Substitutions in a helical minibinder against RecX

The starting design was a 65-residue minibinder with two helices, and it had no reliably predicted position on its target, the regulatory protein RecX from Candidatus Planktophila dulcis. All structures and binding effects here were predicted by a model, so experiments might show something different.

Target sequence: MKTRGVEDDIAQAVVFRLQETGLVNDREFAAAWATSRHSHKKLSKRIIAGELRQKGVTQEQIDEALDGIDDESEYRVAFDLGFKKYNTMSRLEPDVQIRRIQSLLARKGFNFTIISRVLRELDLVNN

Starting binder sequence: MSERELERRLAFTEAFIEFMLEIRREIEAGEGGYTPETVRENAEFLAELRRNRAQRIEALRRHRA

The predicted pose of the binder on its target:
């Protein structure tokens, strides 16, 4: 098991401190934030955009920060979450499994195209 | 592969079909704000899933024979 909290907490604290001191501009802050939230918190681009907007980042800088997260990277994050969730539910009925995976991914901000693609891959892997 | 595992795979495919049919009903009702891409994908996935279901039904039949 990976001790995620220590590395992520340190990285986030460094980014916040650099921004507070004026050593990191909003563009650099947004890029670091987006990468951290996507890779470590497994959030969709939509949720990350909302977080950055709440922090006062301009839409232009948000778009730039999220441009580094391509469709395959977003899918891979969603699939890893769905697969991990699926493996915790081996004794549940399939309709419950599907609903819970859909609910999890929707809460993380993934759209229905991505959610459907995850479920399709789980159907194929389950062969 | 065990009969139990074949039954689980079929059940998952059938549940997935029901999920996609629920999305289809929302699309037909004008609900959900689905993009034209999602509408097209829904139809394509349903066709694929029905083929997968048929294959899994046949695999289960052969196992039980």
């Amino acid at each position: 098991m990976k001790t995620r909290g220590v590395e992520d907490d340190i990285a986030q604290a460094v980014v916040f401190r650099l921004q507070e001191t004026g050593l990191v501009n909003d563009r650099e802050f947004a890029a670091a934030w987006a990468t951290s939230r996507h890779s470590h918190k497994k959030l969709s681009k939509r949720i990350i955009a909302g977080e950055l907007r709440q922090k006062g980042v301009t839409q232009e800088q948000i778009d730039e920060a999220l441009d580094g997260i391509d469709d395959e990277s977003e899918y891979r994050v969603a699939f890893d979450l769905g697969f991990k969730k699926y493996n915790t539910m081996s004794r549940l009925e399939p309709d419950v499994q599907i609903r819970r995976i859909q609910s999890l991914l929707a809460r993380k901000g993934f759209n229905f195209t991505i959610i459907s693609r995850v479920l399709r891959e789980l159907d194929l892997v389950n062969n | 592969m065990s009969e139990r595992e074949l039954e689980r795979r079929l059940a998952f495919t059938e549940a997935f079909i029901e999920f996609m049919l629920e999305i289809r009903r929302e699309i037909e009702a004008g609900e959900g704000g689905y993009t034209p891409e999602t509408v097209r994908e829904n139809a394509e996935f349903l066709a694929e899933l029905r083929r997968n279901r048929a294959q899994r039904i046949e695999a289960l039949r052969r196992h039980r024979a």

Each step made one or two substitutions in the best binder so far, called the reference.

Step 1. F12I and F16L replaced two aromatic rings on the binder's first helix with smaller aliphatic side chains. Neither phenylalanine had assignable contacts, because the reference had no settled position. Predicted affinity decreased, and the pair was discarded. The variant could not be placed reliably either, leaving no structural explanation and no way to separate the two substitutions.

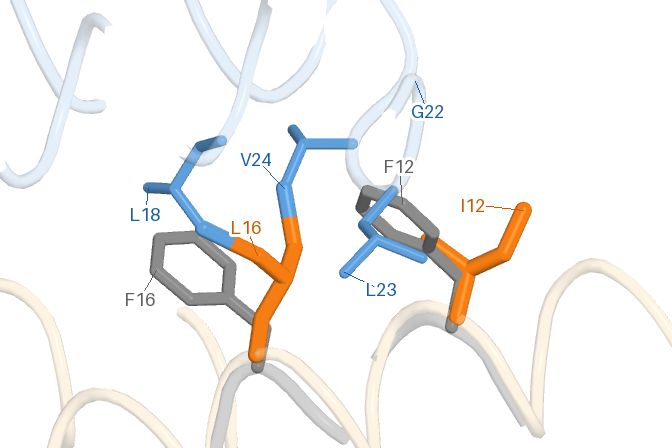
F12I and F16L, with the old binder laid onto the new pose, showing old side chains in gray, new ones in orange and target residues Leu18, Gly22, Leu23 and Val24 in blue. Each close-up shows one of several predicted models, with close polar atoms joined by dashes; only those that persist from model to model count as bonds in the text.

Step 2. F12E put a negative charge in place of the binder's Phe12, whose partners were still undefined. The substitution was predicted to diminish binding, so the starting design remained the reference. Placement stayed uncertain. The result suggested that a hydrophobic ring suited this position better than a carboxylate, though no contacts showed why.

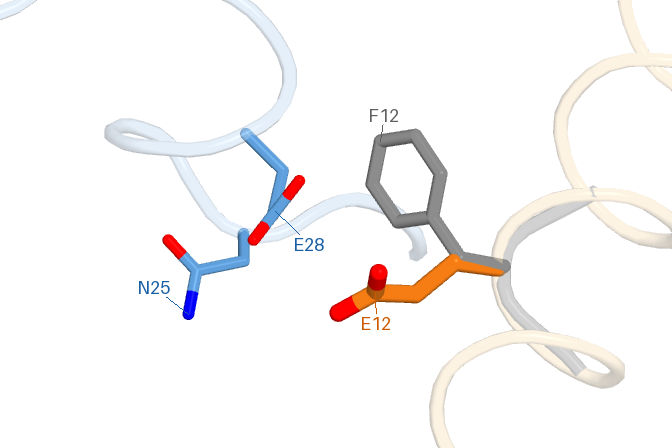
F12E, with the old binder laid onto the new pose and target residues Asn25 and Glu28 drawn.

Step 3. M20L exchanged a flexible methionine on the first helix, also without assignable contacts, for a branched leucine. Predicted affinity increased greatly, and the variant became the reference. The binder now took a defined position, with Leu20 resting against the ring of the target's Phe112. Leucine favors helices and has fewer rotatable bonds than methionine, so it may have offered that ring a better-organized hydrophobic surface.

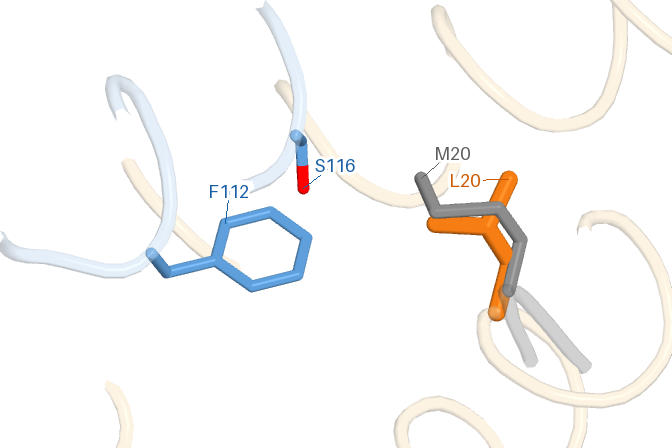
M20L beside target residues Phe112 and Ser116.

Step 4. F12Y added a hydroxyl to the binder's Phe12, and R56S shortened Arg56 on the second helix. In the new reference, Phe12 lay against the target's Tyr86, Pro94, Ile98, Leu122 and Asp123. Arg56 touched the target's Asp123 and Asn127, forming a salt bridge with Asp123 and hydrogen bonds to its backbone and to Asn127. Together the substitutions were predicted to be severely damaging and were dropped. The binder lost its defined position. A hydroxyl in largely nonpolar surroundings or the loss of the arginine's charge and reach could each have been responsible.

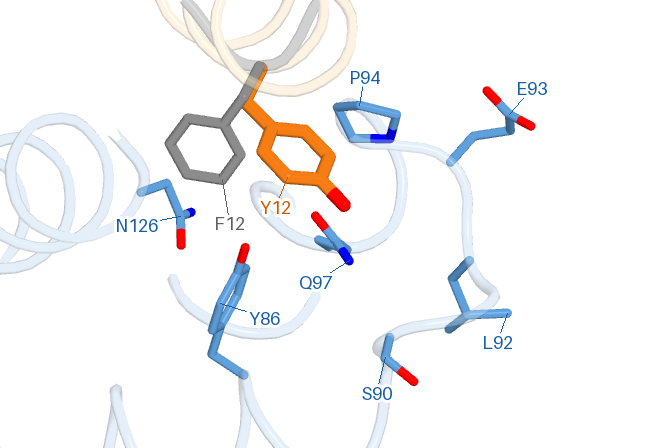
F12Y, with the variant laid onto the earlier pose near target residues including Tyr86, Pro94 and Gln97.

Step 5. F12K and F45T replaced a ring on each helix with a polar side chain. Phe12 occupied the patch around the target's Pro94 and Ile98, while Phe45 lay along the target's Phe112, Ser116, Arg117 and Arg120. Predicted affinity decreased sharply, and the reference stood. No dependable binding arrangement emerged. Neither a charged lysine nor a small threonine was likely to reproduce a ring's broad packing, but their separate costs were unresolved.

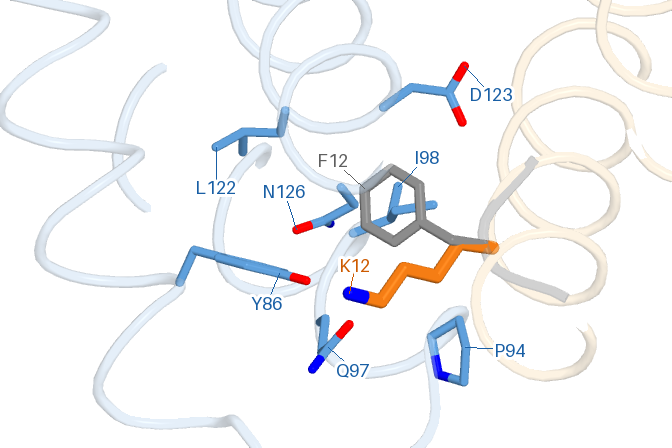
F12K, with the variant laid onto the earlier pose among target residues including Tyr86, Pro94, Ile98 and Asp123.

Step 6. N52Q lengthened an amide side chain on the second helix by one methylene. Asn52 had formed a hydrogen bond with the target's Asp123. The change was predicted to diminish binding greatly and was not kept. Gln52 still made that hydrogen bond, so the contacts did not explain the loss. The longer side chain may have been more costly to hold in place.

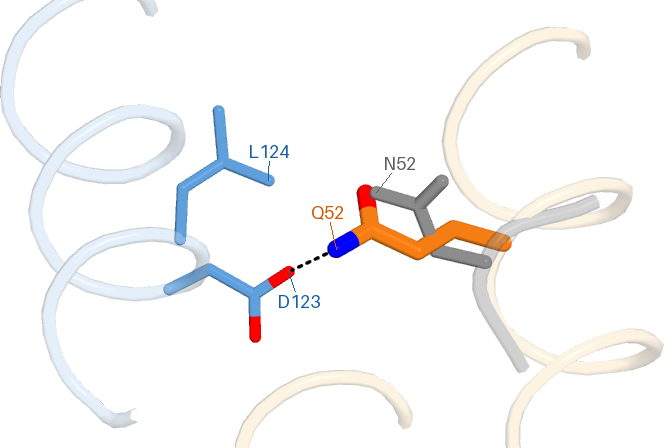
N52Q beside target residues Asp123 and Leu124.

Step 7. N42V placed a hydrophobic, beta-branched residue on the second helix, where Asn42 touched the target's Phe112. A large decrease in predicted affinity followed, and asparagine was retained. Val42 still met Phe112, but the binder's Phe16 lost contact with the target's Ser116, and its Phe45 with the target's Phe112 and Arg117. Branching close to the backbone may have shifted how the helices sat, costing more than the added hydrophobicity could repay.

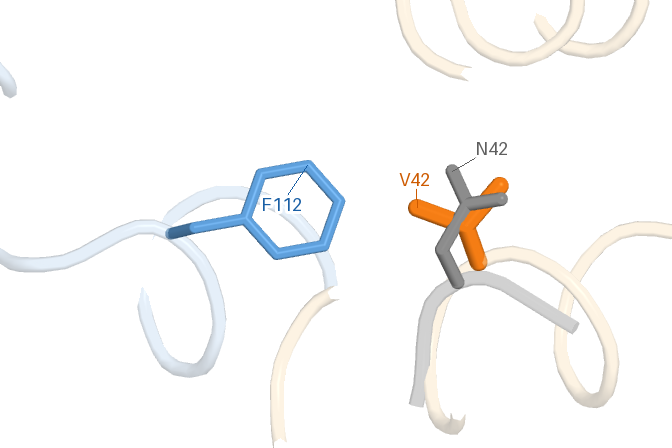
N42V beside the target's Phe112.

Step 8. F45L reduced the binder's Phe45 to a smaller hydrophobic side chain. The ring had spanned the target's Phe112, Ser116, Arg117 and Arg120. Leucine was predicted to be tolerated, with about the same binding, and the reference was left as it was. Leu45 reached only Arg120, and the binder's Phe16 no longer touched the target's Ser116. The ring's wider contacts therefore seemed dispensable, which also cautioned against blaming step 7 solely on the similar losses there.

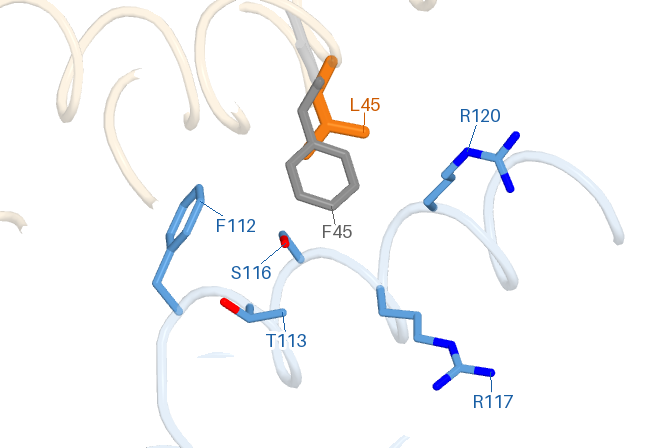
F45L with target residues Phe112, Thr113, Ser116, Arg117 and Arg120.

Step 9. F12A cut the binder's Phe12 back to a methyl group, removing the ring that met the target's Tyr86, Pro94, Ile98, Leu122 and Asp123. This was predicted to be highly damaging and was rejected. The variant had no settled position on RecX. Because the substitution came alone, it gave direct evidence for the importance of Phe12, probably as a large nonpolar anchor for the first helix.

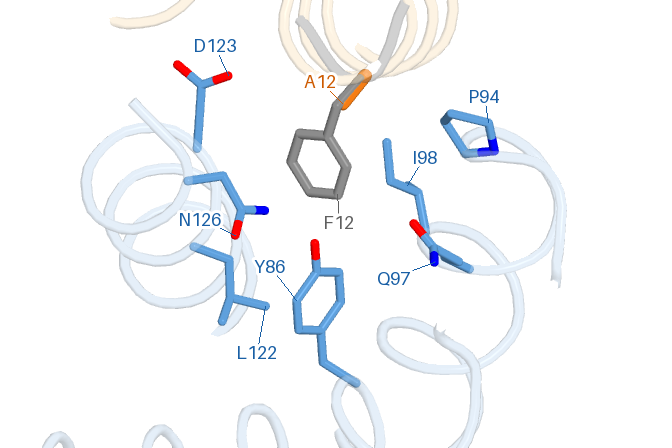
F12A, with the variant laid onto the earlier pose among target residues including Tyr86, Pro94, Ile98 and Leu122.

Step 10. F12L and T13I put aliphatic residues at adjacent positions on the first helix. Phe12 covered the target's Pro94 and Ile98 patch, and Thr13 was hydrogen-bonded to the target's Asp123. Predicted affinity decreased steeply, so neither was carried forward. The binder again could not be placed with confidence. Leucine may have filled the patch less well than a flat ring, and isoleucine lacked threonine's hydroxyl, but the step did not distinguish these causes.

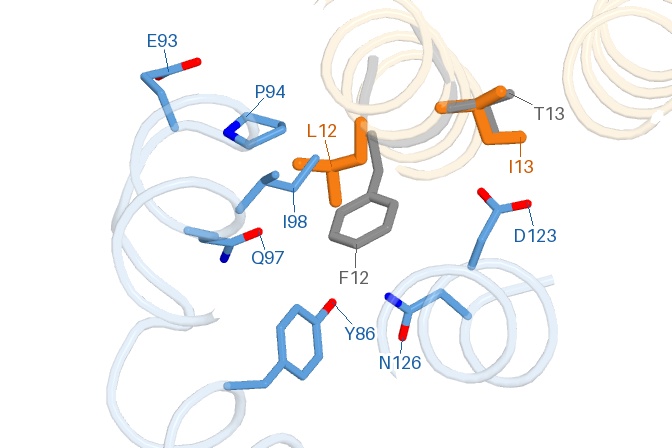
F12L and T13I, with the variant laid onto the earlier pose near target residues including Pro94, Ile98 and Asp123.

Step 11. E41D shortened an acidic side chain on the second helix. Glu41 had both leaned on the target's Thr113 and formed a hydrogen bond with it. The substitution was predicted to boost binding, and it joined M20L in the reference. Asp41 kept the hydrogen bond without the packing against Thr113, while the binder's Phe19 gained contact with the target's Phe112. The shorter side chain may have let the binder settle closer around that ring.

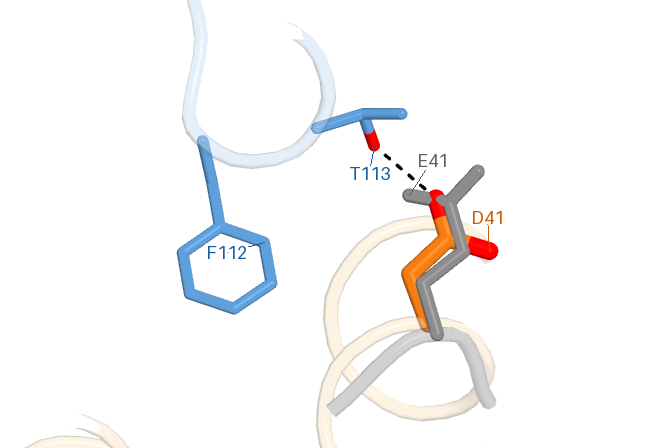
E41D beside target residues Phe112 and Thr113.

Step 12. M1F and T38I introduced a ring at the binder's N-terminus and a more hydrophobic residue on its second helix. Met1 had no persistent partner, whereas Thr38 touched the target's Phe112. The pair was predicted to be damaging and was set aside. Phe1 only grazed the target's Asn126, and Ile38 met Phe112 as threonine had. The extra nonpolar surface apparently added little, although the contacts did not reveal why predicted affinity fell or which substitution caused it.

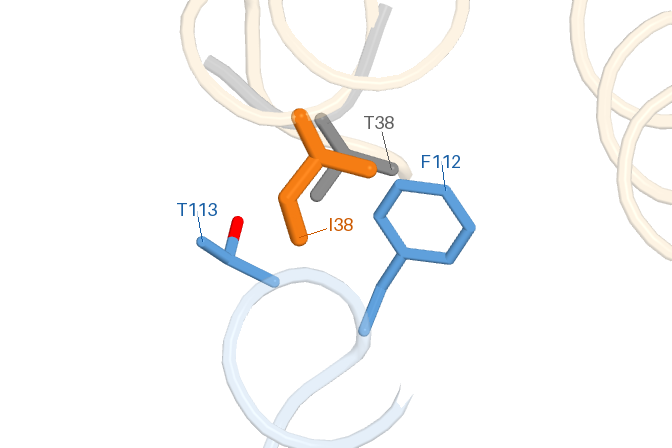
T38I beside target residues Phe112 and Thr113.

Step 13. F16R and T38E added a positive charge to the first helix and a negative charge to the second. Phe16 had rested on the target's Ser116, Leu119 and Arg120, and Thr38 on its Phe112. The combination was predicted to be advantageous, and both entered the reference. Arg16 lay along the target's Ile98, Leu119 and Arg120 and formed a salt bridge with Asp123, while Glu38 stayed against Phe112. Elsewhere, the binder's Arg8 gained a hydrogen bond to the target's Leu92 backbone, Arg9 gained one to Asn127, and Ala11 met Pro94. In exchange, the binder's Phe12 left Tyr86 and Leu122, and Thr13 lost its hydrogen bond to Asp123. The salt bridge and the reseated helix plausibly outweighed repulsion between Arg16 and the nearby Arg120, but neither substitution could be credited alone.

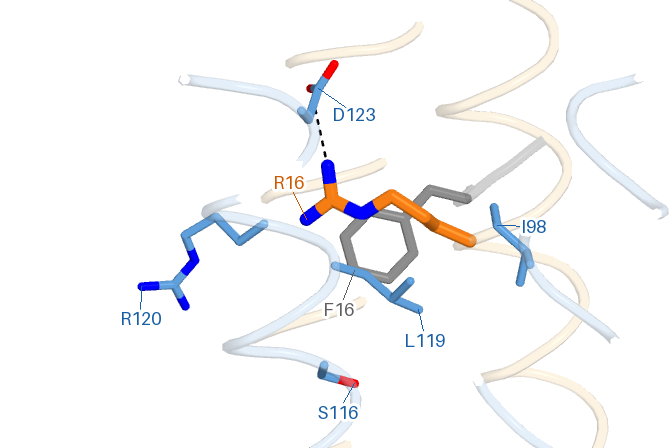
F16R with target residues Ile98, Ser116, Leu119, Arg120 and Asp123.

Step 14. E5P and R8K altered the beginning of the first helix. Glu5 had no lasting target contact, while Arg8 touched the target's Pro94 and was hydrogen-bonded to the backbone of Leu92. Predicted affinity was essentially unchanged, and the reference was retained. Lys8 only brushed the target's Ser90, Leu92 and Pro94. The binder's Arg9 lost its hydrogen bond to Asn127, but its Arg4 gained a salt bridge with the target's Glu93. These changes may have offset each other, and proline probably did little harm so near the start of a helix.

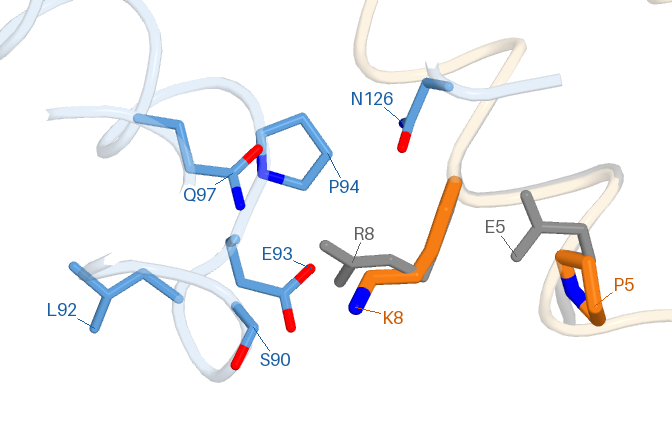
R8K and E5P with target residues including Ser90, Leu92, Glu93 and Pro94.

Step 15. R16D shortened the binder's Arg16 and reversed its charge. The arginine had paired with the target's Asp123 and lain along Ile98, Leu119 and the like-charged Arg120. Predicted affinity decreased greatly, and arginine stayed. The variant no longer had a trustworthy placement. Although aspartate could in principle have attracted Arg120, it was probably repelled by Asp123 and too short to supply the packing that phenylalanine and arginine had both provided.

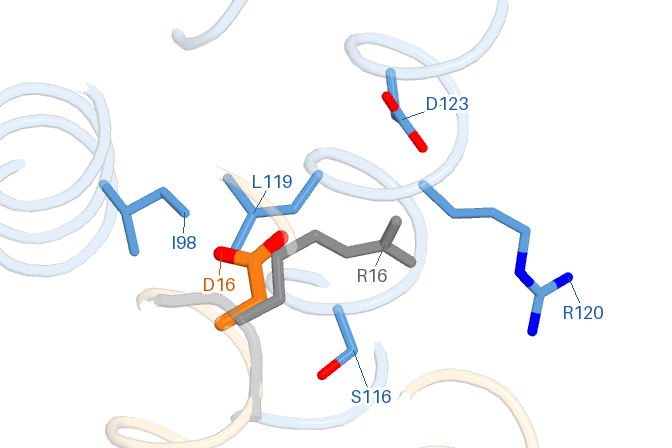
R16D, with the variant laid onto the earlier pose among target residues Ile98, Ser116, Leu119, Arg120 and Asp123.

Step 16. I23L moved the branch point of a side chain on the first helix, where Ile23 touched the target's Phe112. The swap was predicted to diminish binding substantially and was discarded. Leu23 still reached Phe112, but the binder's Phe19, Leu20 and Asp41, which all touched that ring in the reference, lost contact with it. Phe19 gained contact with the target's Leu119. Isoleucine's shape thus seemed to support the fit of the whole cluster around Phe112.

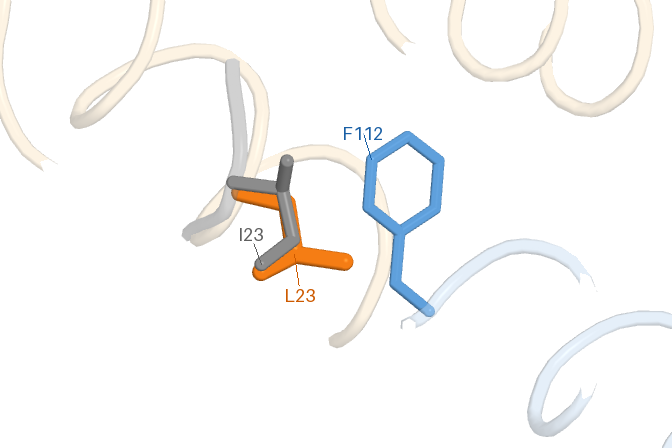
I23L beside the target's Phe112.

The best design overall was the reference from step 13, carrying M20L, E41D, F16R and T38E. Its predicted binding was far better than that of the starting design, and its interface was modelled with confidence.

Final binder sequence: MSERELERRLAFTEARIEFLLEIRREIEAGEGGYTPEEVRDNAEFLAELRRNRAQRIEALRRHRA

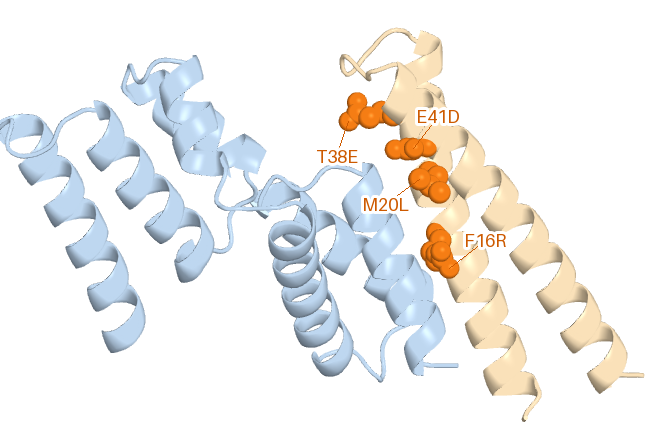
The whole final complex, with the target in pale blue, the binder in pale orange and the side chains changed by F16R, M20L, T38E and E41D as orange spheres.

The predictions favored a binder that fitted closely around the target's Phe112, using Phe19, Leu20 and Ile23 from the first helix, Tyr34 from the loop, and Glu38, Asp41 and Asn42 from the second helix. Shape appeared to matter more here than hydrophobicity alone. Leucine was preferred to methionine at position 20, isoleucine to leucine at 23, and asparagine to valine at 42. At 41, the shorter acid was the preferred partner for the target's Thr113.

At the target's Pro94 and Ile98 patch, the predictions favored phenylalanine at binder position 12, flanked by the small Ala11 and Ala15. Every variant that replaced it fared worse, although only alanine and glutamate were tried alone. Position 16 suited a long side chain able to pack against the target's Leu119, and arginine there also joined the binder's Arg56 in pairing with the target's Asp123. Nearby, the binder's Glu48 paired with the target's Arg120.

The models allowed some freedom for leucine at position 45 and for the paired changes at 5 and 8. They argued against removing the ring at 12, placing a short acid at 16, lengthening the amide at 52, or assuming that a residue of similar size would preserve the fit around Phe112.